# Nanobody replacements against a Pseudomonadota cytidylyltransferase

A methionine near the end of a helix marked the site on the target, a cytidylyltransferase from Pseudomonadota. Around it lay a histidine, an isoleucine and loops carrying a lysine and an aspartate. All structures and binding outcomes here were computed predictions, and none was measured in an assay.

Target sequence: MSEGVVIVKVIIPARGGSKGVPGKNIKKLNGVPLLAYPIISAHMTKGITEVFVSTDDEEIKEVALNHDAQVIDRPSEFAQDHSLDIDVMRHAVEYLNDYDDIVQLRATTPMVKPHVLDDVIEYFLIHKGCTSLRSAHESPETAYKSFKLNEIYWGGLFDGQMEDAYDDYYNLPRQLLPKTYNPNGYVDIIRPKHFMSNDNLHGDKMLAYVTPYAHEVDTLDDFKILEAINDNNRA

Starting nanobody: QVQLQESGGGLVQPGGSLRLSCAASGFEIDDAYNRWYRQAPGEEREFVAFISGYSSSTNYADSVKGRFTISRDNGKNTLYLQMNSLKPEDTAVYFCVAYFEDATASWGQGTQVTVSS

Modelled complex:
């Protein structure tokens, strides 16, 4: 077993200009700002010793500081609708002058469990050949049954790719189709040694980690659904 | 109401030992995830030690590994930090904190530790 130092920092990107839900990152879920959920989960995780929020927004900065996170002051040029995650993470590396691997959490996947994070970190540390780790959950609806729209006609996403050239694959029972997985933002682990010198954040050896279904918060309805779920799960 | 109260700080010579206590009320100490932090004047708050609520597994900052031990006594509802082989750079106000699964936290008020000859 590796006896290396287990000091892992978390970076949570949270910009102020949310398109879907205004002020999404600070909007309260069960009375707690959305952003606070991954911050507190990180504080409850053994392998995480530092928690940073990368933001351009003063209200988000206040929430981060109130929940014991440190703040990376993000320049507005990296906080635009078209800004790329890799640019945000490169800025964070330079700001901290720290090239150690990064755990990335997201406010939009707020219900992350500390014991899962510990397991993910341990799994990543023993698989040194990967370029990143990305969490995913098994797709509730298999991608093999999804269509794309070609003008006025449906086409299957995997047309021409199935064994034996079977073209009715999207009508097969699910148990006869390969499992598919949705990347869910529960946790990513990324390597500055990779993305500081390459034009992709995750590389081509993305270590897979399957999590339980992770609820994502994109709409006001998602807030209501999660509040109902949390009320049933909390005392 | 949830409260944490630190005690056991003081003045100690280099090489000495102290045991900090953090008494919990209003919740069971083993239901929370606990950390010790420290803060020297003019410095950022620094992680010191962690103990998990679900497994009692621990972690430490590199600067204190092998010298400090976090523990808890569920019967006394108290979190501890045993600090051995103390150095002048360990001088700080030490805080205990409890983190809860409802995404809330509770902090103690801090106890001063001074390592000086």
């Amino acid at each position: 077993m590796s006896e290396g130092v287990v000091i892992v920092k978390v970076i949570i990107p949270a910009r102020g200009g949310s398109k879907g839900v205004p002020g999404k990152n600070i909007k309260k879920l069960n009375g707690v700002p959305l952003l606070a959920y991954p911050i507190i989960s990180a504080h409850m995780t053994k392998g995480i010793t530092e928690v940073f929020v990368s933001t351009d927004d003063e209200e988000i900065k206040e929430v981060a500081l109130n929940h014991d996170a440190q703040v990376i002051d993000r320049p507005s040029e990296f906080a635009q609708d078209h800004s790329l995650d890799i640019d945000v993470m490169r800025h964070a590396v330079e700001y901290l002058n720290d090239y150690d691997d990064i755990v990335q959490l997201r406010a939009t996947t707020p219900m992350v469990k500390p014991h899962v994070l510990d397991d993910v970190i341990e799994y990543f540390l023993i698989h040194k050949g990967c370029t990143s780790l990305r969490s995913a959950h098994e797709s509730p609806e298999t991608a093999y049954k999804s269509f794309k729209l070609n003008e006025i006609y449906w086409g299957g996403l995997f047309d021409g790719q199935m064994e034996d050239a079977y073209d009715d694959y999207y009508n097969l029972p699910r148990q006869l189709l390969p499992k598919t997985y949705n990347p869910n933002g529960y946790v990513d682990i990324i390597r500055p040694k990779h993305f500081m010198s390459n034009d992709n954040l995750h590389g081509d050896k993305m270590l897979a980690y399957v999590t339980p279904y992770a609820h994502e918060v994109d709409t006001l309805d998602d807030f209501k659904i999660l509040e109902a779920i949390n009320d049933n799960n909390r005392a | 109401q949830v409260q944490l109260q630190e005690s056991g700080g003081g003045l100690v010579q280099p090489g000495g030992s102290l045991r900090l206590s953090c008494a919990a009320s209003g919740f069971e100490i083993d239901d929370a995830y606990n950390r010790w932090y420290r803060q020297a004047p003019g410095e950022e708050r620094e992680f010191v030690a962690f103990i998990s609520g679900y497994s009692s597994s621990t972690n430490y900052a590199d600067s204190v590994k092998g010298r400090f031990t976090i523990s808890r006594d569920n019967g006394k509802n108290t979190l501890y930090l045993q600090m051995n082989s103390l150095k002048p750079e360990d001088t700080a106000v030490y805080f205990c904190v409890a983190y809860f699964e409802d995404a809330t936290a509770s902090w103690g008020q801090g106890t001063q530790v001074t390592v000086s000859s």

Residues were numbered sequentially along each chain, without an antibody numbering scheme. In the starting model, binder residues Y33, F50, Y99 and E101 surrounded the methionine, target M44. Binder R35 hydrogen-bonded to the neighbouring backbone, while binder R45, Y99 and W107 met target D68. This design served as the first lead.

## 1. D102T

The first mutant replaced binder D102 in CDR3, which only grazed target V32, Y37 and R234. Following D102T, the target was predicted to be bound better than by the starting design.

T102 brushed the same residues just as lightly, so the contacts did not explain the gain. Shedding a negative charge at the edge of the interface may have helped. The mutant became the current lead.

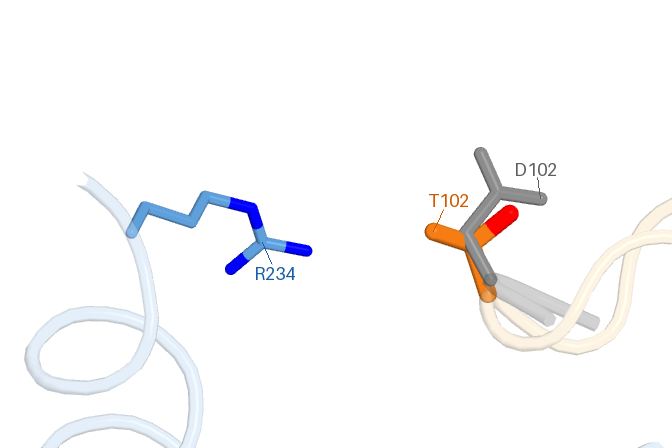
D102T beside target R234, with the old side chain in gray, the new one in orange and the target in blue. Only one of the repeated predictions is pictured each time, with dashes for its possible hydrogen bonds; only those that persist from model to model count as bonds in the text.

## 2. S57D

Binder S57, in CDR2, lay just within reach of target K46. Grafting S57D onto the current lead left its modelled grip on the target about the same.

D57 formed a salt bridge with K46. Exposed ion pairs often gain little more than they pay in displaced water, which could account for the lack of benefit. The lead stayed as it was.

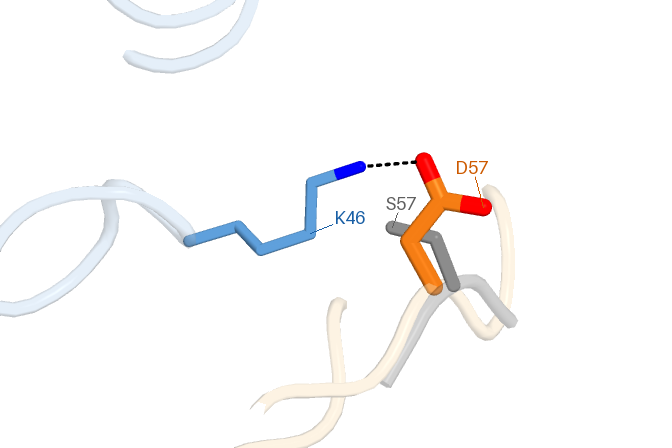
S57D shown with target K46.

## 3. T102S

This replacement removed a methyl group from binder T102, which skimmed target V32, Y37 and R234. The computed outcome was no real change in binding.

S102 kept only a faint contact with V32. Since serine matched threonine and threonine had outdone aspartate, a small, neutral side chain seemed to matter more than the methyl group. T102 was retained.

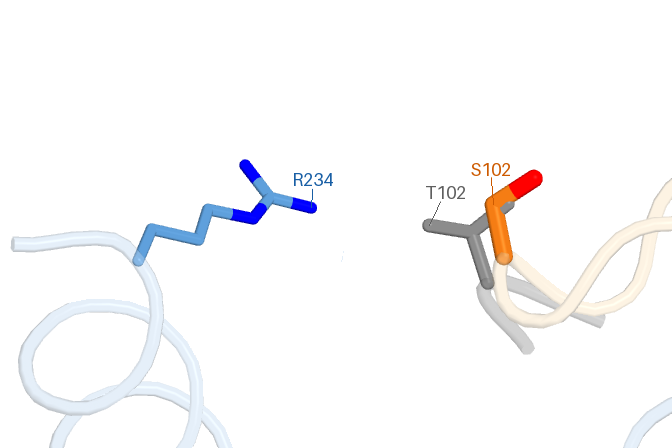
T102S shown with target R234.

## 4. R35I/Y99T

Binder R35, in CDR1, rested against target H43 and hydrogen-bonded to the backbone of H43, T45 and I48. Binder Y99, in CDR3, lay across target I40, H43 and M44. When the R35I/Y99T mutant was assessed, its predicted binding was far weaker than that of the current lead.

The mutant could not be placed reliably on the target. Isoleucine lacks arginine's hydrogen-bond donors, and threonine covers much less surface than tyrosine. Either loss or both could have been responsible, and neither replacement was kept.

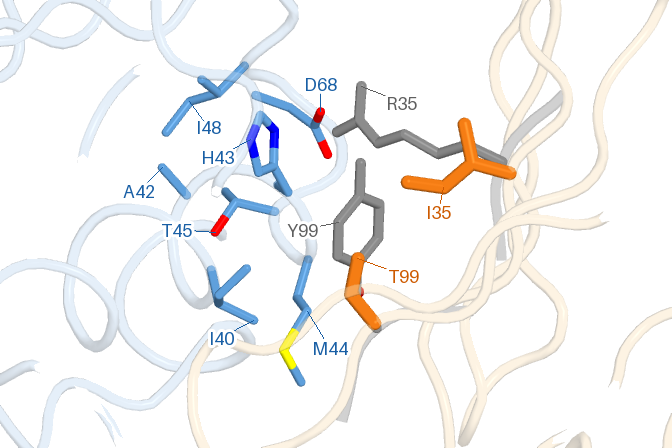
R35I/Y99T laid onto the earlier design's pose, with target I40, H43, M44, T45, I48 and D68 among the residues drawn.

## 5. Y33K

The ring of binder Y33, in CDR1, sat against target M44. Y33K was noted as making the nanobody bind far worse in the prediction.

No trustworthy arrangement of the complex emerged. Methionine pairs well with aromatic faces, and a flexible, charged lysine was probably a poor substitute. Y33 stayed.

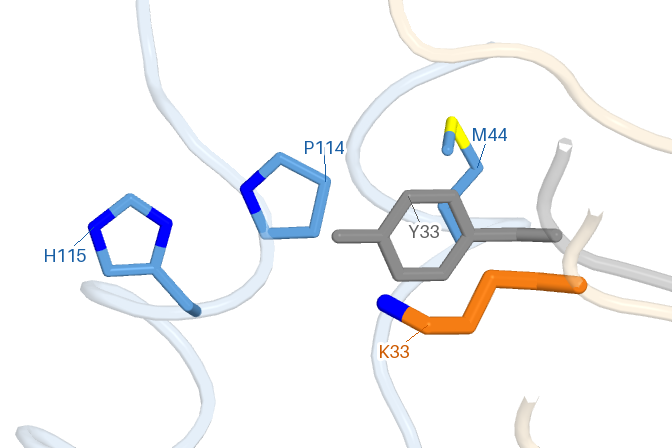
Y33K with target M44, P114 and H115.

## 6. E101W

Binder E101, in CDR3, also leaned on target M44. Following E101W, the target was expected to be bound far less well than by the current lead.

The binding mode became too uncertain to read new contacts from. Although tryptophan can suit a methionine, its bulk may not have fitted the space that the slender glutamate occupied. The replacement was dropped.

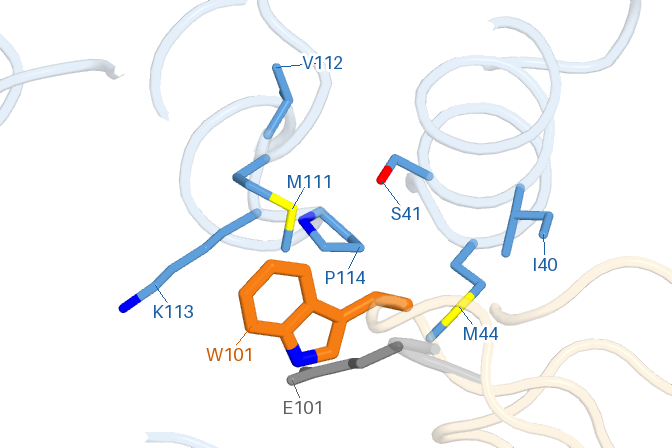
E101W with target I40, S41, M44 and the stretch from M111 to P114.

## 7. Y99K

This mutant changed only binder Y99, which covered I40, H43 and M44 on the target helix. Putting Y99K into the current lead greatly loosened its predicted grip.

The nanobody found no dependable position. Lysine presumably removed a broad packing surface while bringing a charge onto a largely nonpolar patch. Y99 was kept.

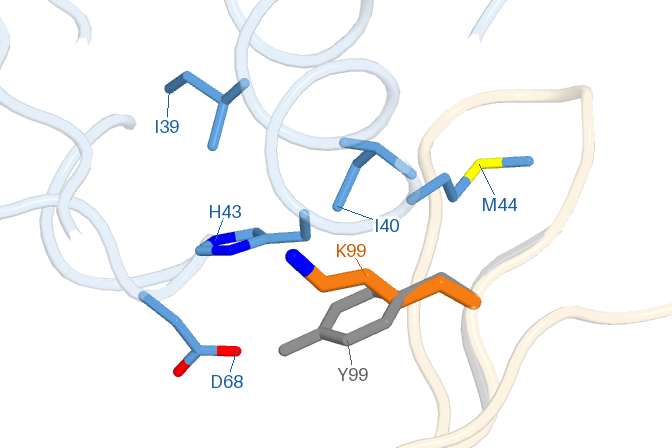
Y99K laid onto the earlier design's pose, with target I39, I40, H43, M44 and D68.

## 8. T104W

Binder T104, in CDR3, made only glancing contact with target V32 and I40. The outcome of T104W was a large loss of predicted binding.

W104 merely brushed I40, and so small a change in contacts did not account for the loss. The large ring may have disturbed the shape of CDR3. The lead kept T104.

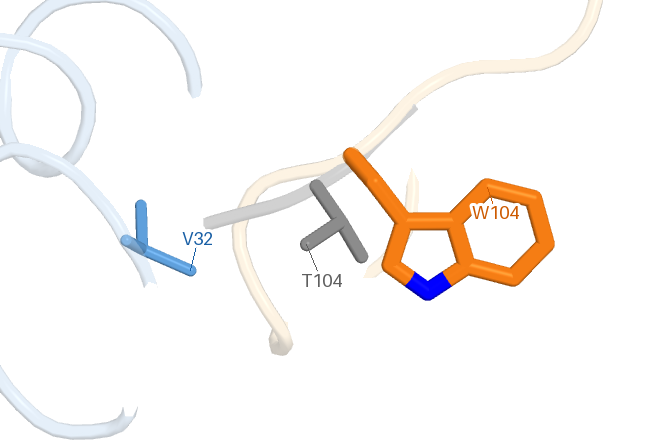
T104W beside target V32.

## 9. F100V

Binder F100, in CDR3, sat at the fringe of target I40 and M44. On assessment, the F100V mutant showed far weaker computed binding than the current lead.

Its placement on the target was unresolved. Because F100 had contributed little direct contact, its ring may instead have braced the loop that presented Y99 and E101. The mutant was set aside.

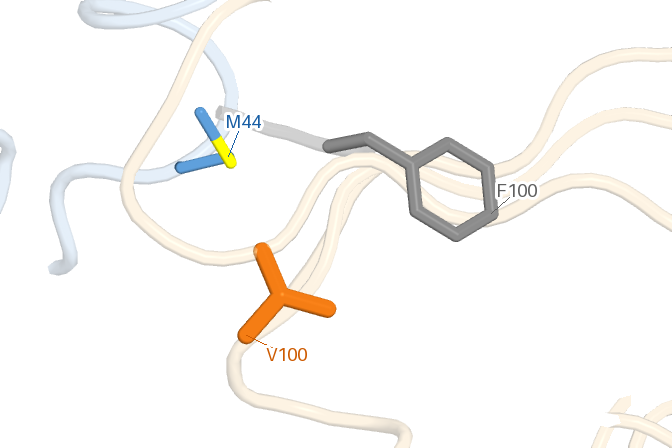
F100V beside target M44.

## 10. Y99F

This replacement took the hydroxyl off binder Y99, whose ring rested on target I40, H43 and M44. According to the prediction, Y99F made the nanobody bind worse.

F99 covered the same residues, which probably explained why the loss was milder than with lysine. The hydroxyl had hydrogen-bonded to target D68 in the starting model, suggesting a useful polar role, although that bond was not evident in the current lead. Tyrosine stayed.

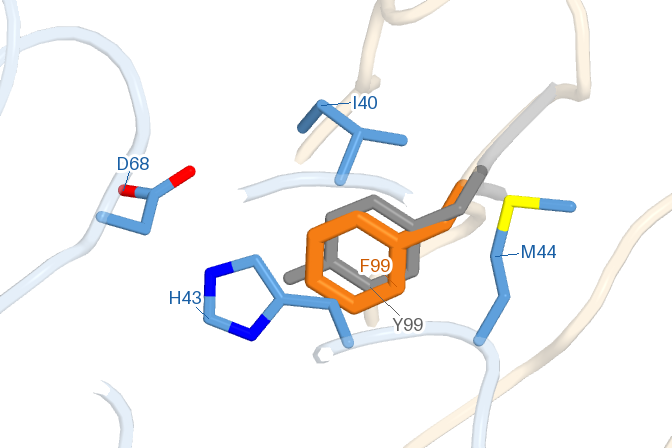
Y99F with target I40, H43, M44 and D68.

## 11. Y54G/S57D

Two CDR2 replacements came together. Binder Y54 had touched target H115 in the starting model but had no persistent contact in the current lead, and binder S57 grazed target K46. Following Y54G/S57D, the target was predicted to be bound better.

G54 had no lasting contact either, and D57 only brushed K46, so the contacts left the gain unexplained. S57D alone had changed little, pointing to Y54G or to the combination, perhaps through a more relaxed loop. Both replacements joined D102T in the current lead.

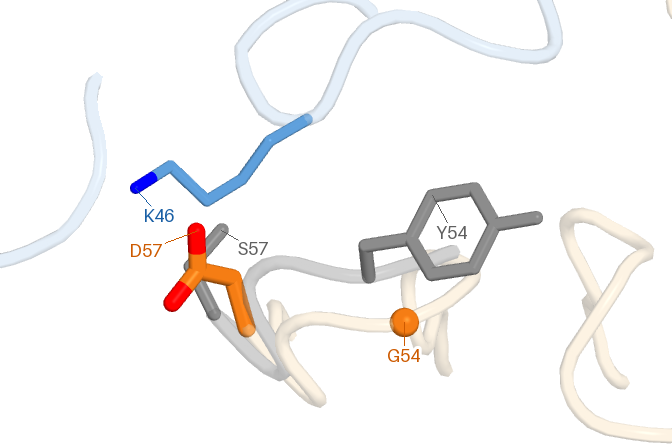
Y54G/S57D shown with target K46.

## 12. A105N

Binder A105, in CDR3, scarcely reached target I40 and D68. Grafting A105N onto the current lead improved its modelled grip.

N105 settled against I40 and hydrogen-bonded to D68 and to the backbone of target N66. Binder Y99 also gained packing against D68. Meanwhile, binder R45 lost its salt bridge with D68, and binder N59 lost contact with target V5. The amide's longer reach and hydrogen bonds apparently outweighed those losses, and this mutant became the current lead.

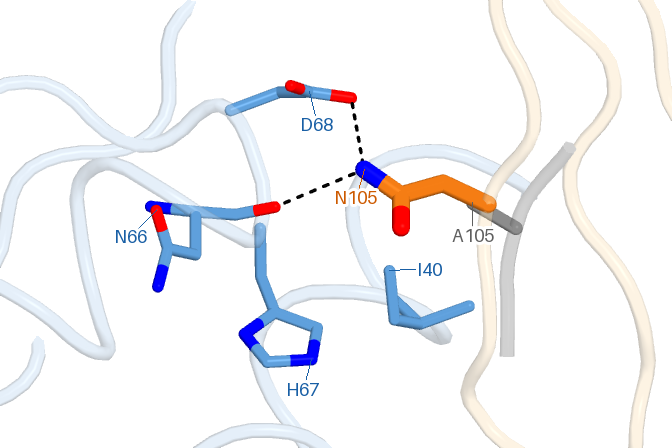
A105N with target I40, N66, H67 and D68.

## 13. S52A

Binder S52, in CDR2, had no consistent contact with the target. The predicted outcome of S52A was essentially unchanged binding.

A52 likewise found no partner, suggesting that the hydroxyl did little for the interface. The lead kept S52.

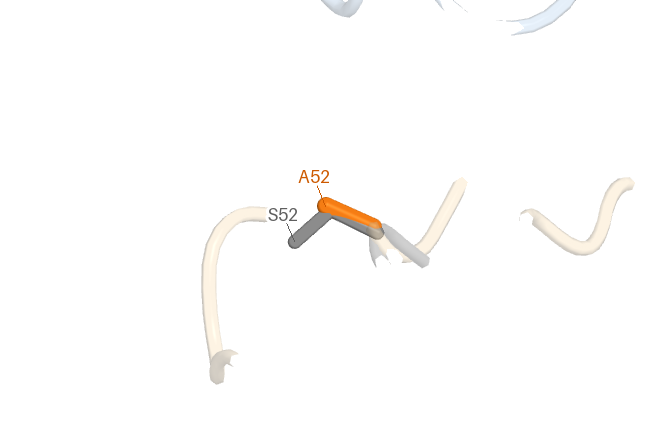
S52A, with no target residue close enough to be drawn.

## 14. F50L

Binder F50, in CDR2, spanned target M44, T45 and K46. For the F50L mutant, computed binding was weaker than that of the current lead.

L50 held on to K46 alone. Binder R45 regained its salt bridge with target D68, and binder D57 gained packing and a salt bridge with K46. These additions apparently could not make up for the ring's coverage of M44 and T45. F50 was retained.

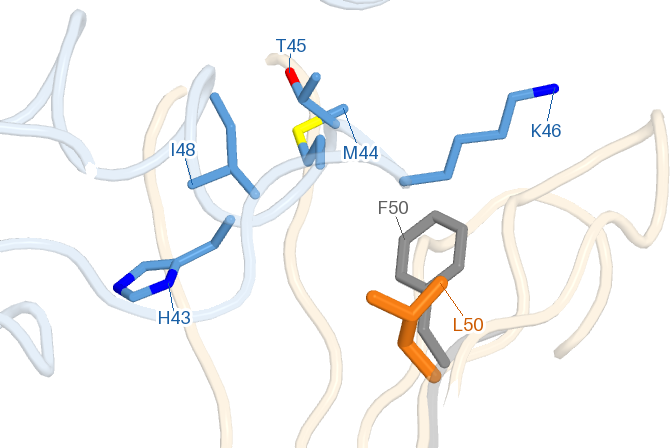
F50L with target H43, M44, T45, K46 and I48.

## The final design

The best design was mutant 12, carrying Y54G/S57D/D102T/A105N. It was predicted to bind far better than the starting nanobody, and its interface was modelled with confidence.

Final sequence: QVQLQESGGGLVQPGGSLRLSCAASGFEIDDAYNRWYRQAPGEEREFVAFISGGSSDTNYADSVKGRFTISRDNGKNTLYLQMNSLKPEDTAVYFCVAYFETATNSWGQGTQVTVSS

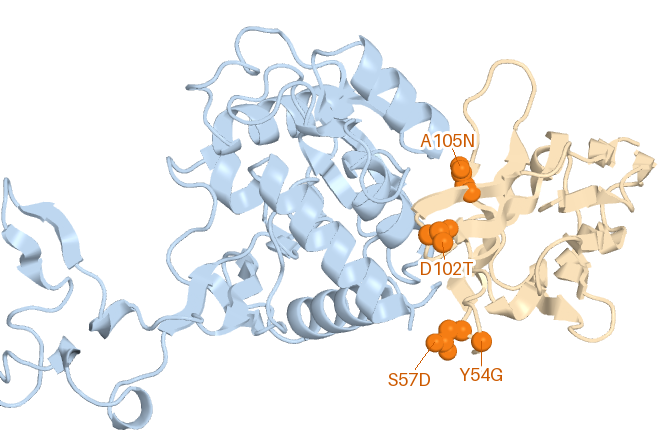
The whole final complex, with the target in pale blue, the binder in pale orange and the side chains that differ from the start as orange spheres.

## What the target wanted from a binder

The predictions favored aromatic cover around target M44, supplied by binder Y33, F50 and Y99. At position 99, which also covered target I40 and H43, tyrosine did better than phenylalanine. Binder E101, A103 and F47 added packing against target M44, Y37 and T49 respectively, though the last two binder positions were never varied.

Hydrogen bonds framed this patch. Asparagine was favored at binder position 105, where it reached target N66 and joined binder Y99 and W107 at target D68. Binder R35 held the target backbone at H43, T45 and I48, although its contribution was never isolated. Away from the main contacts, the predictions favored a small, neutral residue at binder position 102 and the G54/D57 pair in CDR2.

They disfavored lysine at binder positions 33 and 99, tryptophan at 101 and 104, and smaller aliphatic side chains in place of F50 or F100. Light contact with the target did not make a CDR3 residue safe to replace, and added salt bridges were not enough to improve predicted binding.